# Designing a minibinder against a DUF4376 domain-containing protein

The target is a DUF4376 domain-containing protein from Bacteroidota, possibly just one domain of it. Its binding site spans β-strands and adjoining loops, where aromatic side chains lie among many acidic ones.

Target sequence: MAENYIQYADGYQKDNIVEQDIAKAISDIQFMDDEHGAFWVSVITDDENVIEVNKDLSLSVIFEEQETKYQAGDWKEVAELYKLLLLEKFDEIALRIN

Starting minibinder, 92 residues: NKFKKLEKELEEAKDELLNGKISAKEFKDAWLKILKEYGVSEKLIEIAKEFLDSIKDKMEKLNPEDEKLRKFIKRKIELFIKWLVKQYELSQ

Folding the sequences together gives this model.
Amino acid sequence: MAENYIQYADGYQKDNIVEQDIAKAISDIQFMDDEHGAFWVSVITDDENVIEVNKDLSLSVIFEEQETKYQAGDWKEVAELYKLLLLEKFDEIALRIN
Amino acid sequence: NKFKKLEKELEEAKDELLNGKISAKEFKDAWLKILKEYGVSEKLIEIAKEFLDSIKDKMEKLNPEDEKLRKFIKRKIELFIKWLVKQYELSQ
Repeated sequence: MAENYIQYADGYQKDNIVEQDIAKAISDIQFMDDEHGAFWVSVITDDENVIEVNKDLSLSVIFEEQETKYQAGDWKEVAELYKLLLLEKFDEIALRIN
Repeated sequence: NKFKKLEKELEEAKDELLNGKISAKEFKDAWLKILKEYGVSEKLIEIAKEFLDSIKDKMEKLNPEDEKLRKFIKRKIELFIKWLVKQYELSQ
């Protein structure tokens, strides 16, 4: 199993996260201003696989050092993408954000 | 300009840590000195201290044969630098 972690919008990092940790991160940023309301989740295999999300639902997806910008439609979609990230389903994520 | 310079100095210390040129303690001391020189707020400095403390044990275990650990620490530090520099920039 690849190692994973989150960096919350307040700068705190937590290792070995689960879906509930992501739900907390989503909830927390609803109370922050748009410039500070972003968090990052990383899953580390041979490369670092990152999804950063901003409060406006914009995503930066970084696989193999290649960044893809994506605009999610709602927070349910964001949560699904992060679930796929934690499951190491990087190809499924790539197919969805094309 | 000064935001890129801050980022570069923090990244250079990270590279020295990862290459075994400085210890975890020397790395922390270097970062704190850099942050103070740039006038980073006390709040942000405390957050940086907490971050460094959270990875202290892993930094002390760095060795050439554990590339997975080195990559893990590298990525966590790089992400924190990006966050910190952004917070510093927003505070100006």

The binder docks mainly through helix 4. Its Phe72, Lys76 and Leu79 gather around target Tyr5, while its Lys71, Arg75 and Lys76 form salt bridges with target Asp47, Glu48 and Asp15, respectively. Farther along, its Trp83, Gln87 and Leu90 reach the target's loops.

All structures and effects on binding described here are computed, not measured. Each candidate is made from, and compared with, the best design so far, called the template.

1. Binder mutations Leu79→Ala and Phe80→Pro are together predicted to diminish binding. Leu79 rests against target Tyr5 and Trp40 in the template, and Phe80 grazes target Gln7, Gly11 and Gln13. The candidate cannot be placed reliably. Alanine offers less surface and proline tends to break helices, so either could be responsible.

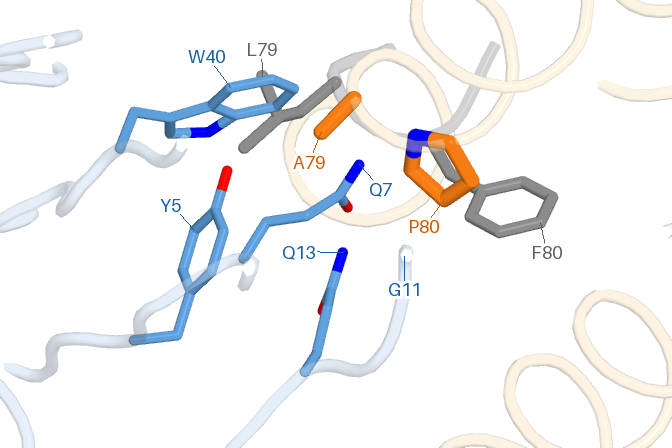
Leu79→Ala and Phe80→Pro, with old side chains gray, new ones orange, and target residues including Tyr5, Gln13 and Trp40 blue. Each close-up shows one of several predicted models, with close polar atoms joined by dashes; the discussion ignores those that don't recur across predictions.

2. Leu79→Asp is predicted to boost binding. Aspartate stays against target Tyr5 and Trp40 and adds hydrogen bonds to both. The tyrosine hydroxyl and tryptophan NH are good donors for a carboxylate, which may explain the gain. This candidate becomes the template.

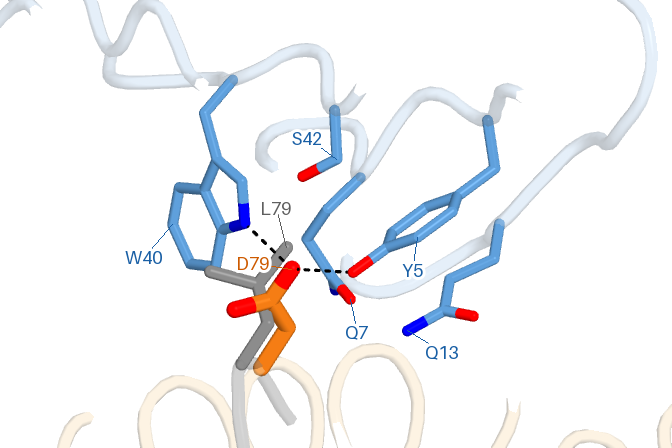
Leu79→Asp beside target Tyr5, Gln7 and Trp40.

3. With Phe72→His, predicted binding diminishes. Phenylalanine touches target Glu3, Tyr5, Asp15 and Ile44, whereas histidine keeps only Tyr5 and Ile44. The smaller, more polar ring probably covers this patch less well, and a new salt bridge from binder Lys58 to target Asp15 does not make up the difference.

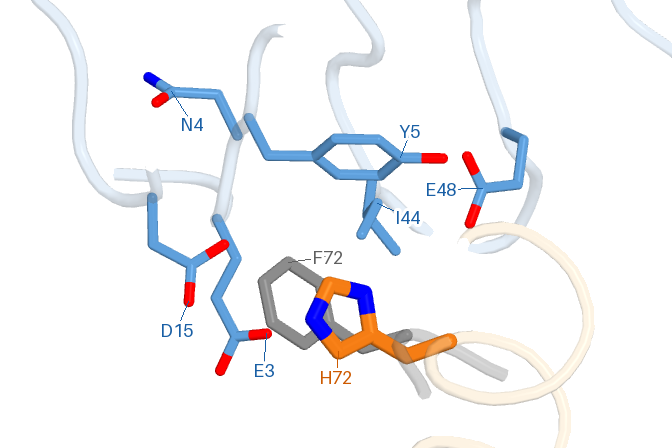
Phe72→His among target Glu3, Tyr5, Asp15 and Ile44.

4. Pairing Lys71→Gln with Lys76→Val is predicted to diminish binding greatly. In the template, Lys71 touches target Ile44 and hydrogen-bonds to the backbone of target Asp46. Lys76 hydrogen-bonds to target Tyr5 and Gln13 and pairs with target Asp15. No dependable pose emerges for the candidate. Removing positive charge opposite an acidic surface is a plausible cause, but this comparison cannot separate the mutations.

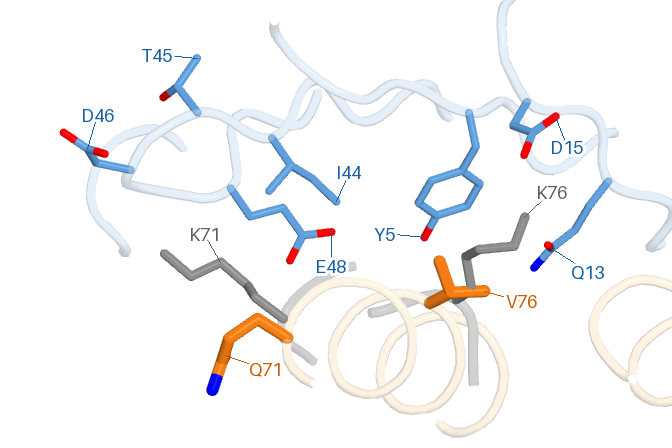
Lys71→Gln and Lys76→Val with target Tyr5, Gln13, Asp15, Ile44 and Asp46.

5. Phe80→Ile leaves predicted binding about the same. Isoleucine settles against target Gln13, which phenylalanine only brushes, while binder Phe72 loses touch with target Asp15. An aromatic ring seems unnecessary here, though the template keeps Phe80.

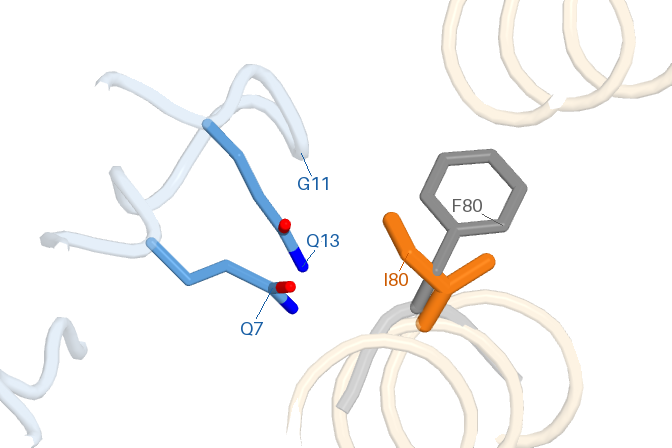
Phe80→Ile near target Gln7, Gly11 and Gln13.

6. Lys71→His is predicted to diminish binding. Histidine makes no lasting contact with the target, giving up those with Ile44 and the Asp46 backbone. Shorter and mostly neutral, it probably lacks the reach and charge that suit this acidic loop. Binder Asp79 also ends up near the like-charged target Glu48.

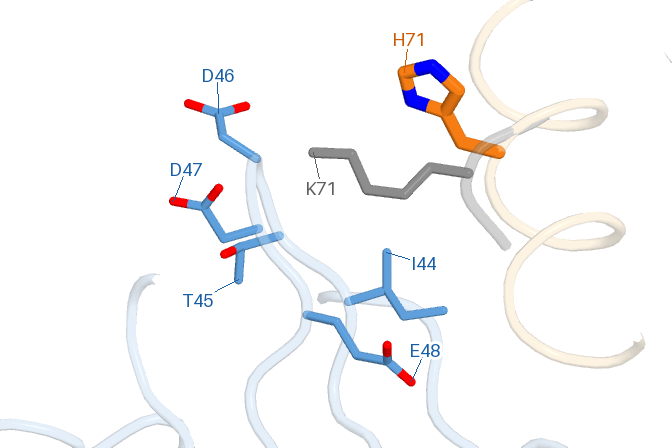
Lys71→His facing target Ile44, Asp46 and Asp47.

7. Lys71→Gln on its own also diminishes predicted binding. Glutamine can donate hydrogen bonds, yet it too fails to hold target Ile44 and Asp46, again suggesting a preference for a long cationic side chain. The drop is smaller than in candidate 4, implying that Lys76→Val adds to the loss there.

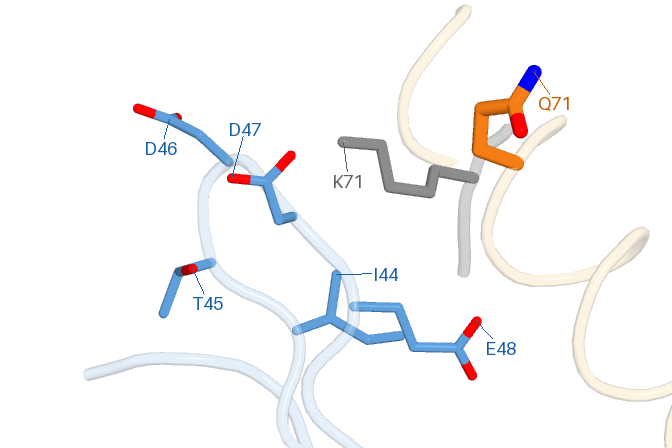
Lys71→Gln facing target Ile44, Asp46 and Glu48.

8. Asp79→Ile has essentially no effect on predicted binding. Isoleucine gives up the side-chain hydrogen bonds to target Tyr5 and Trp40 but still lies against both, and it gains packing and a backbone hydrogen bond with target Gln7. Some contacts elsewhere lapse, including the bond from binder Lys71 to target Asp46. Gains and losses appear to cancel, and Asp79 stays.

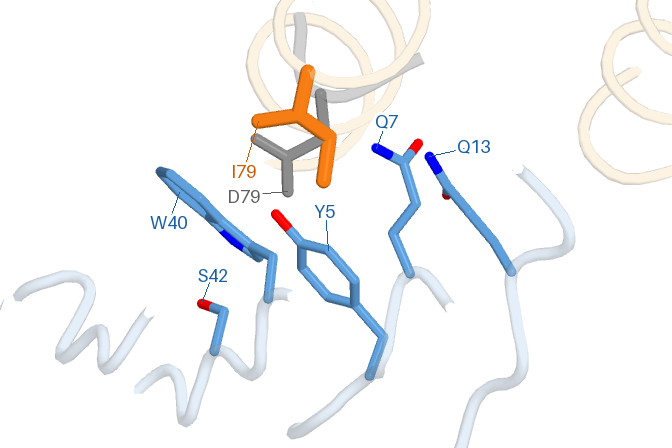
Asp79→Ile beside target Tyr5, Gln7 and Trp40.

9. Arg75→Tyr is predicted to boost binding. Arginine's salt bridge with target Glu48 and its contacts with target Tyr5 disappear, and the ring lies across target Ile44, Asp47 and Glu48. Elsewhere, binder Trp83 meets target Trp40, and binder Ile47 meets target Gly11. Broad packing may be worth more here than charge pairing. Tyr75 joins Asp79 in the template.

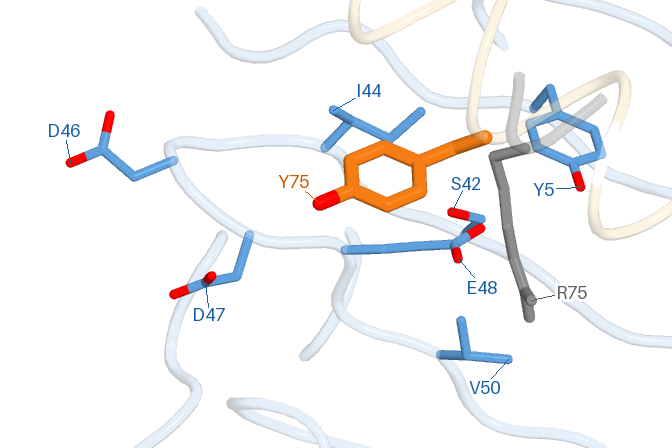
Arg75→Tyr with target Tyr5, Ile44, Asp47 and Glu48.

10. Lys76→Arg diminishes binding in the prediction. Arginine keeps lysine's packing against target Tyr5, hydrogen bond to Gln13 and salt bridge with Asp15, although binder Lys71 slips off target Ile44. These contacts do not clearly explain the loss, but positive charge alone seems insufficient.

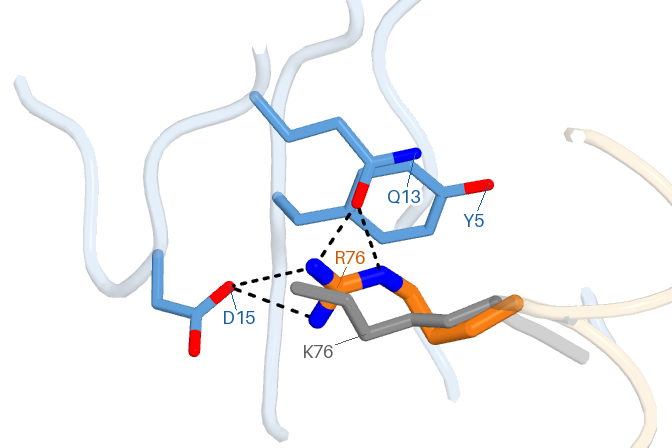
Lys76→Arg next to target Tyr5, Gln13 and Asp15.

11. Phe80→Gly is expected to diminish binding. Neither residue does more than skim the target, so direct contacts explain little, though binder Trp83 parts from target Trp40. Since isoleucine is tolerated here, glycine may cost helix stability or support within the binder.

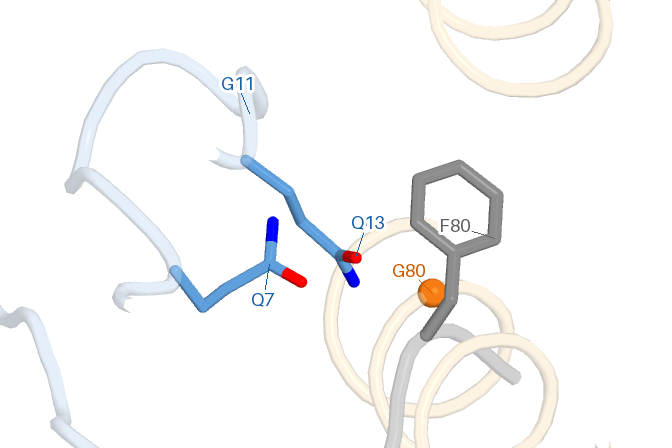
Phe80→Gly near target Gln7, Gly11 and Gln13.

12. For Tyr75→Asn, the prediction is diminished binding. Asparagine still touches target Ile44 and Glu48 and gains a backbone hydrogen bond with target Tyr5, but no longer reaches target Asp47. This fits the idea that the position rewards a broad ring.

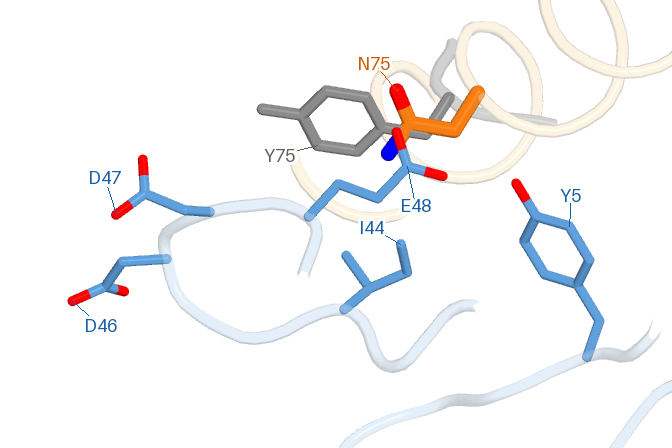
Tyr75→Asn with target Tyr5, Ile44, Asp47 and Glu48.

13. Lys76→Asn is predicted to diminish binding sharply, and the candidate has no reliable docking position. Short, neutral asparagine presumably cannot lie along target Tyr5, bond to Gln13 and pair with Asp15 as lysine does.

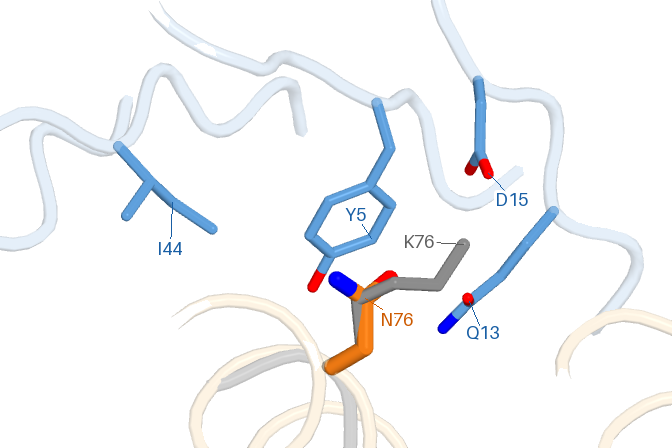
Lys76→Asn, laid onto the template's pose, with target Tyr5, Gln13 and Asp15.

14. Asp79→Val and Gln87→Glu are together predicted to boost binding greatly. In the template, Asp79 hydrogen-bonds to target Tyr5 but sits close to the negative target Glu48. Valine removes that likely repulsion, nestles against target Tyr5, Gln7 and Trp40, and makes a backbone hydrogen bond with Gln7. Glu87 hydrogen-bonds to target His36, which the template's Gln87 scarcely reaches. Neither mutation is tested alone, so the credit cannot be divided. Both enter the template.

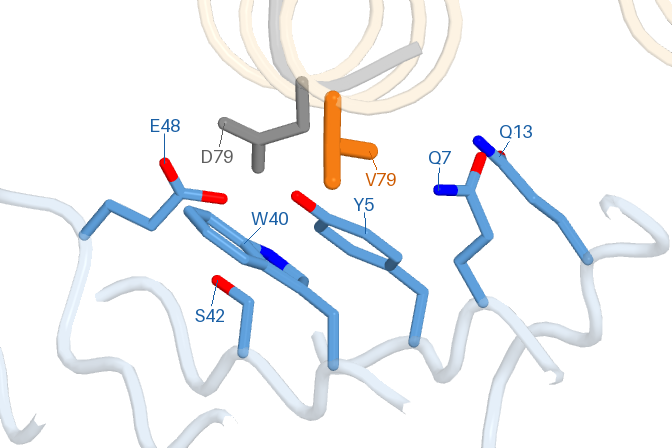
Asp79→Val among target Tyr5, Gln7, Trp40 and Glu48.

15. Combining Phe72→Ala with Val79→Ser diminishes predicted binding. Alanine loses target Tyr5 and Asp15 and only grazes Glu3 and Ile44. Serine stays against target Tyr5 and Trp40 and hydrogen-bonds to Gln7. Given candidate 3, the missing phenyl ring is a likely cause, though serine may contribute.

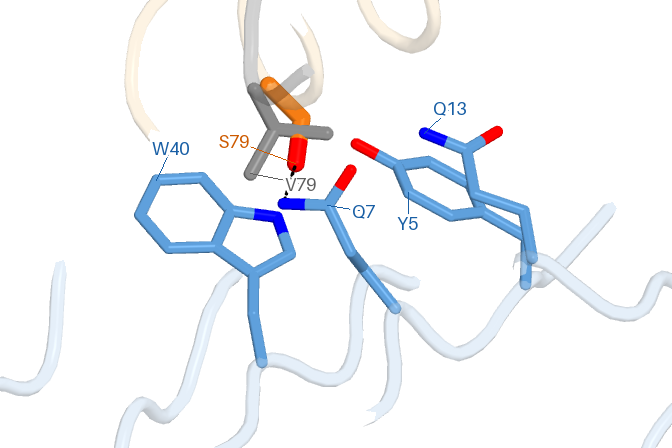
Val79→Ser beside target Tyr5, Gln7 and Trp40.

16. Tyr75→Met with Lys76→Glu is predicted to diminish binding steeply. Methionine retains target Glu48 but loses Ile44 and the backbone bond with Tyr5. Glutamate replaces the salt bridge to target Asp15 with a close approach of negative charges. That reversal fits the sensitivity of position 76, although both mutations may matter. The template stands.

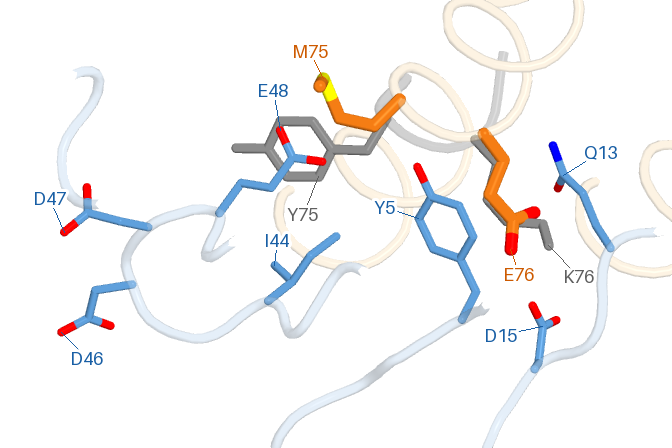
Tyr75→Met and Lys76→Glu with target Tyr5, Asp15, Ile44 and Glu48.

The best design is candidate 14, which is predicted to bind far better than the starting minibinder and differs from it by Arg75→Tyr, Leu79→Val and Gln87→Glu.

Final sequence: NKFKKLEKELEEAKDELLNGKISAKEFKDAWLKILKEYGVSEKLIEIAKEFLDSIKDKMEKLNPEDEKLRKFIKYKIEVFIKWLVKEYELSQ

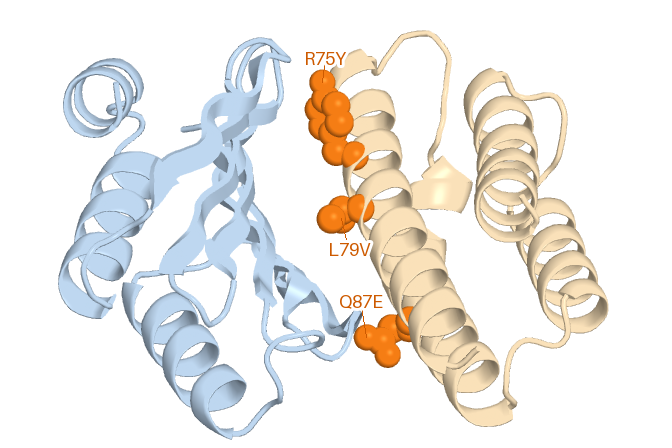
The final complex, with the target pale blue, the binder pale orange, and side chains that differ from the start as orange spheres.

Against this target, the predictions favor a helix that surrounds target Tyr5 and places lysines toward nearby acidic residues. Binder position 76 appears the most demanding: lysine engages target Tyr5, Gln13 and Asp15, and even arginine falls short. Lysine is also preferred at 71, by the target's Asp46 backbone. Between them, large rings do best, with phenylalanine at 72 and tyrosine at 75 both covering target Ile44.

At binder position 79, the favored residues combine packing against target Tyr5 and Trp40 with a hydrogen bond, through either side chain or backbone. Aspartate and isoleucine perform alike, and the best predicted binding comes from valine accompanied by Glu87, which bonds to target His36. Binder Lys82, Trp83, Lys86 and Leu90 extend the interface, but their preferences are untested.

The predictions argue against shrinking the rings at 72 and 75, neutralizing Lys71, and above all removing or reversing the charge at 76. They also disfavor glycine, and possibly proline, at 80, where a bulky hydrophobic residue seems useful despite little contact with the target.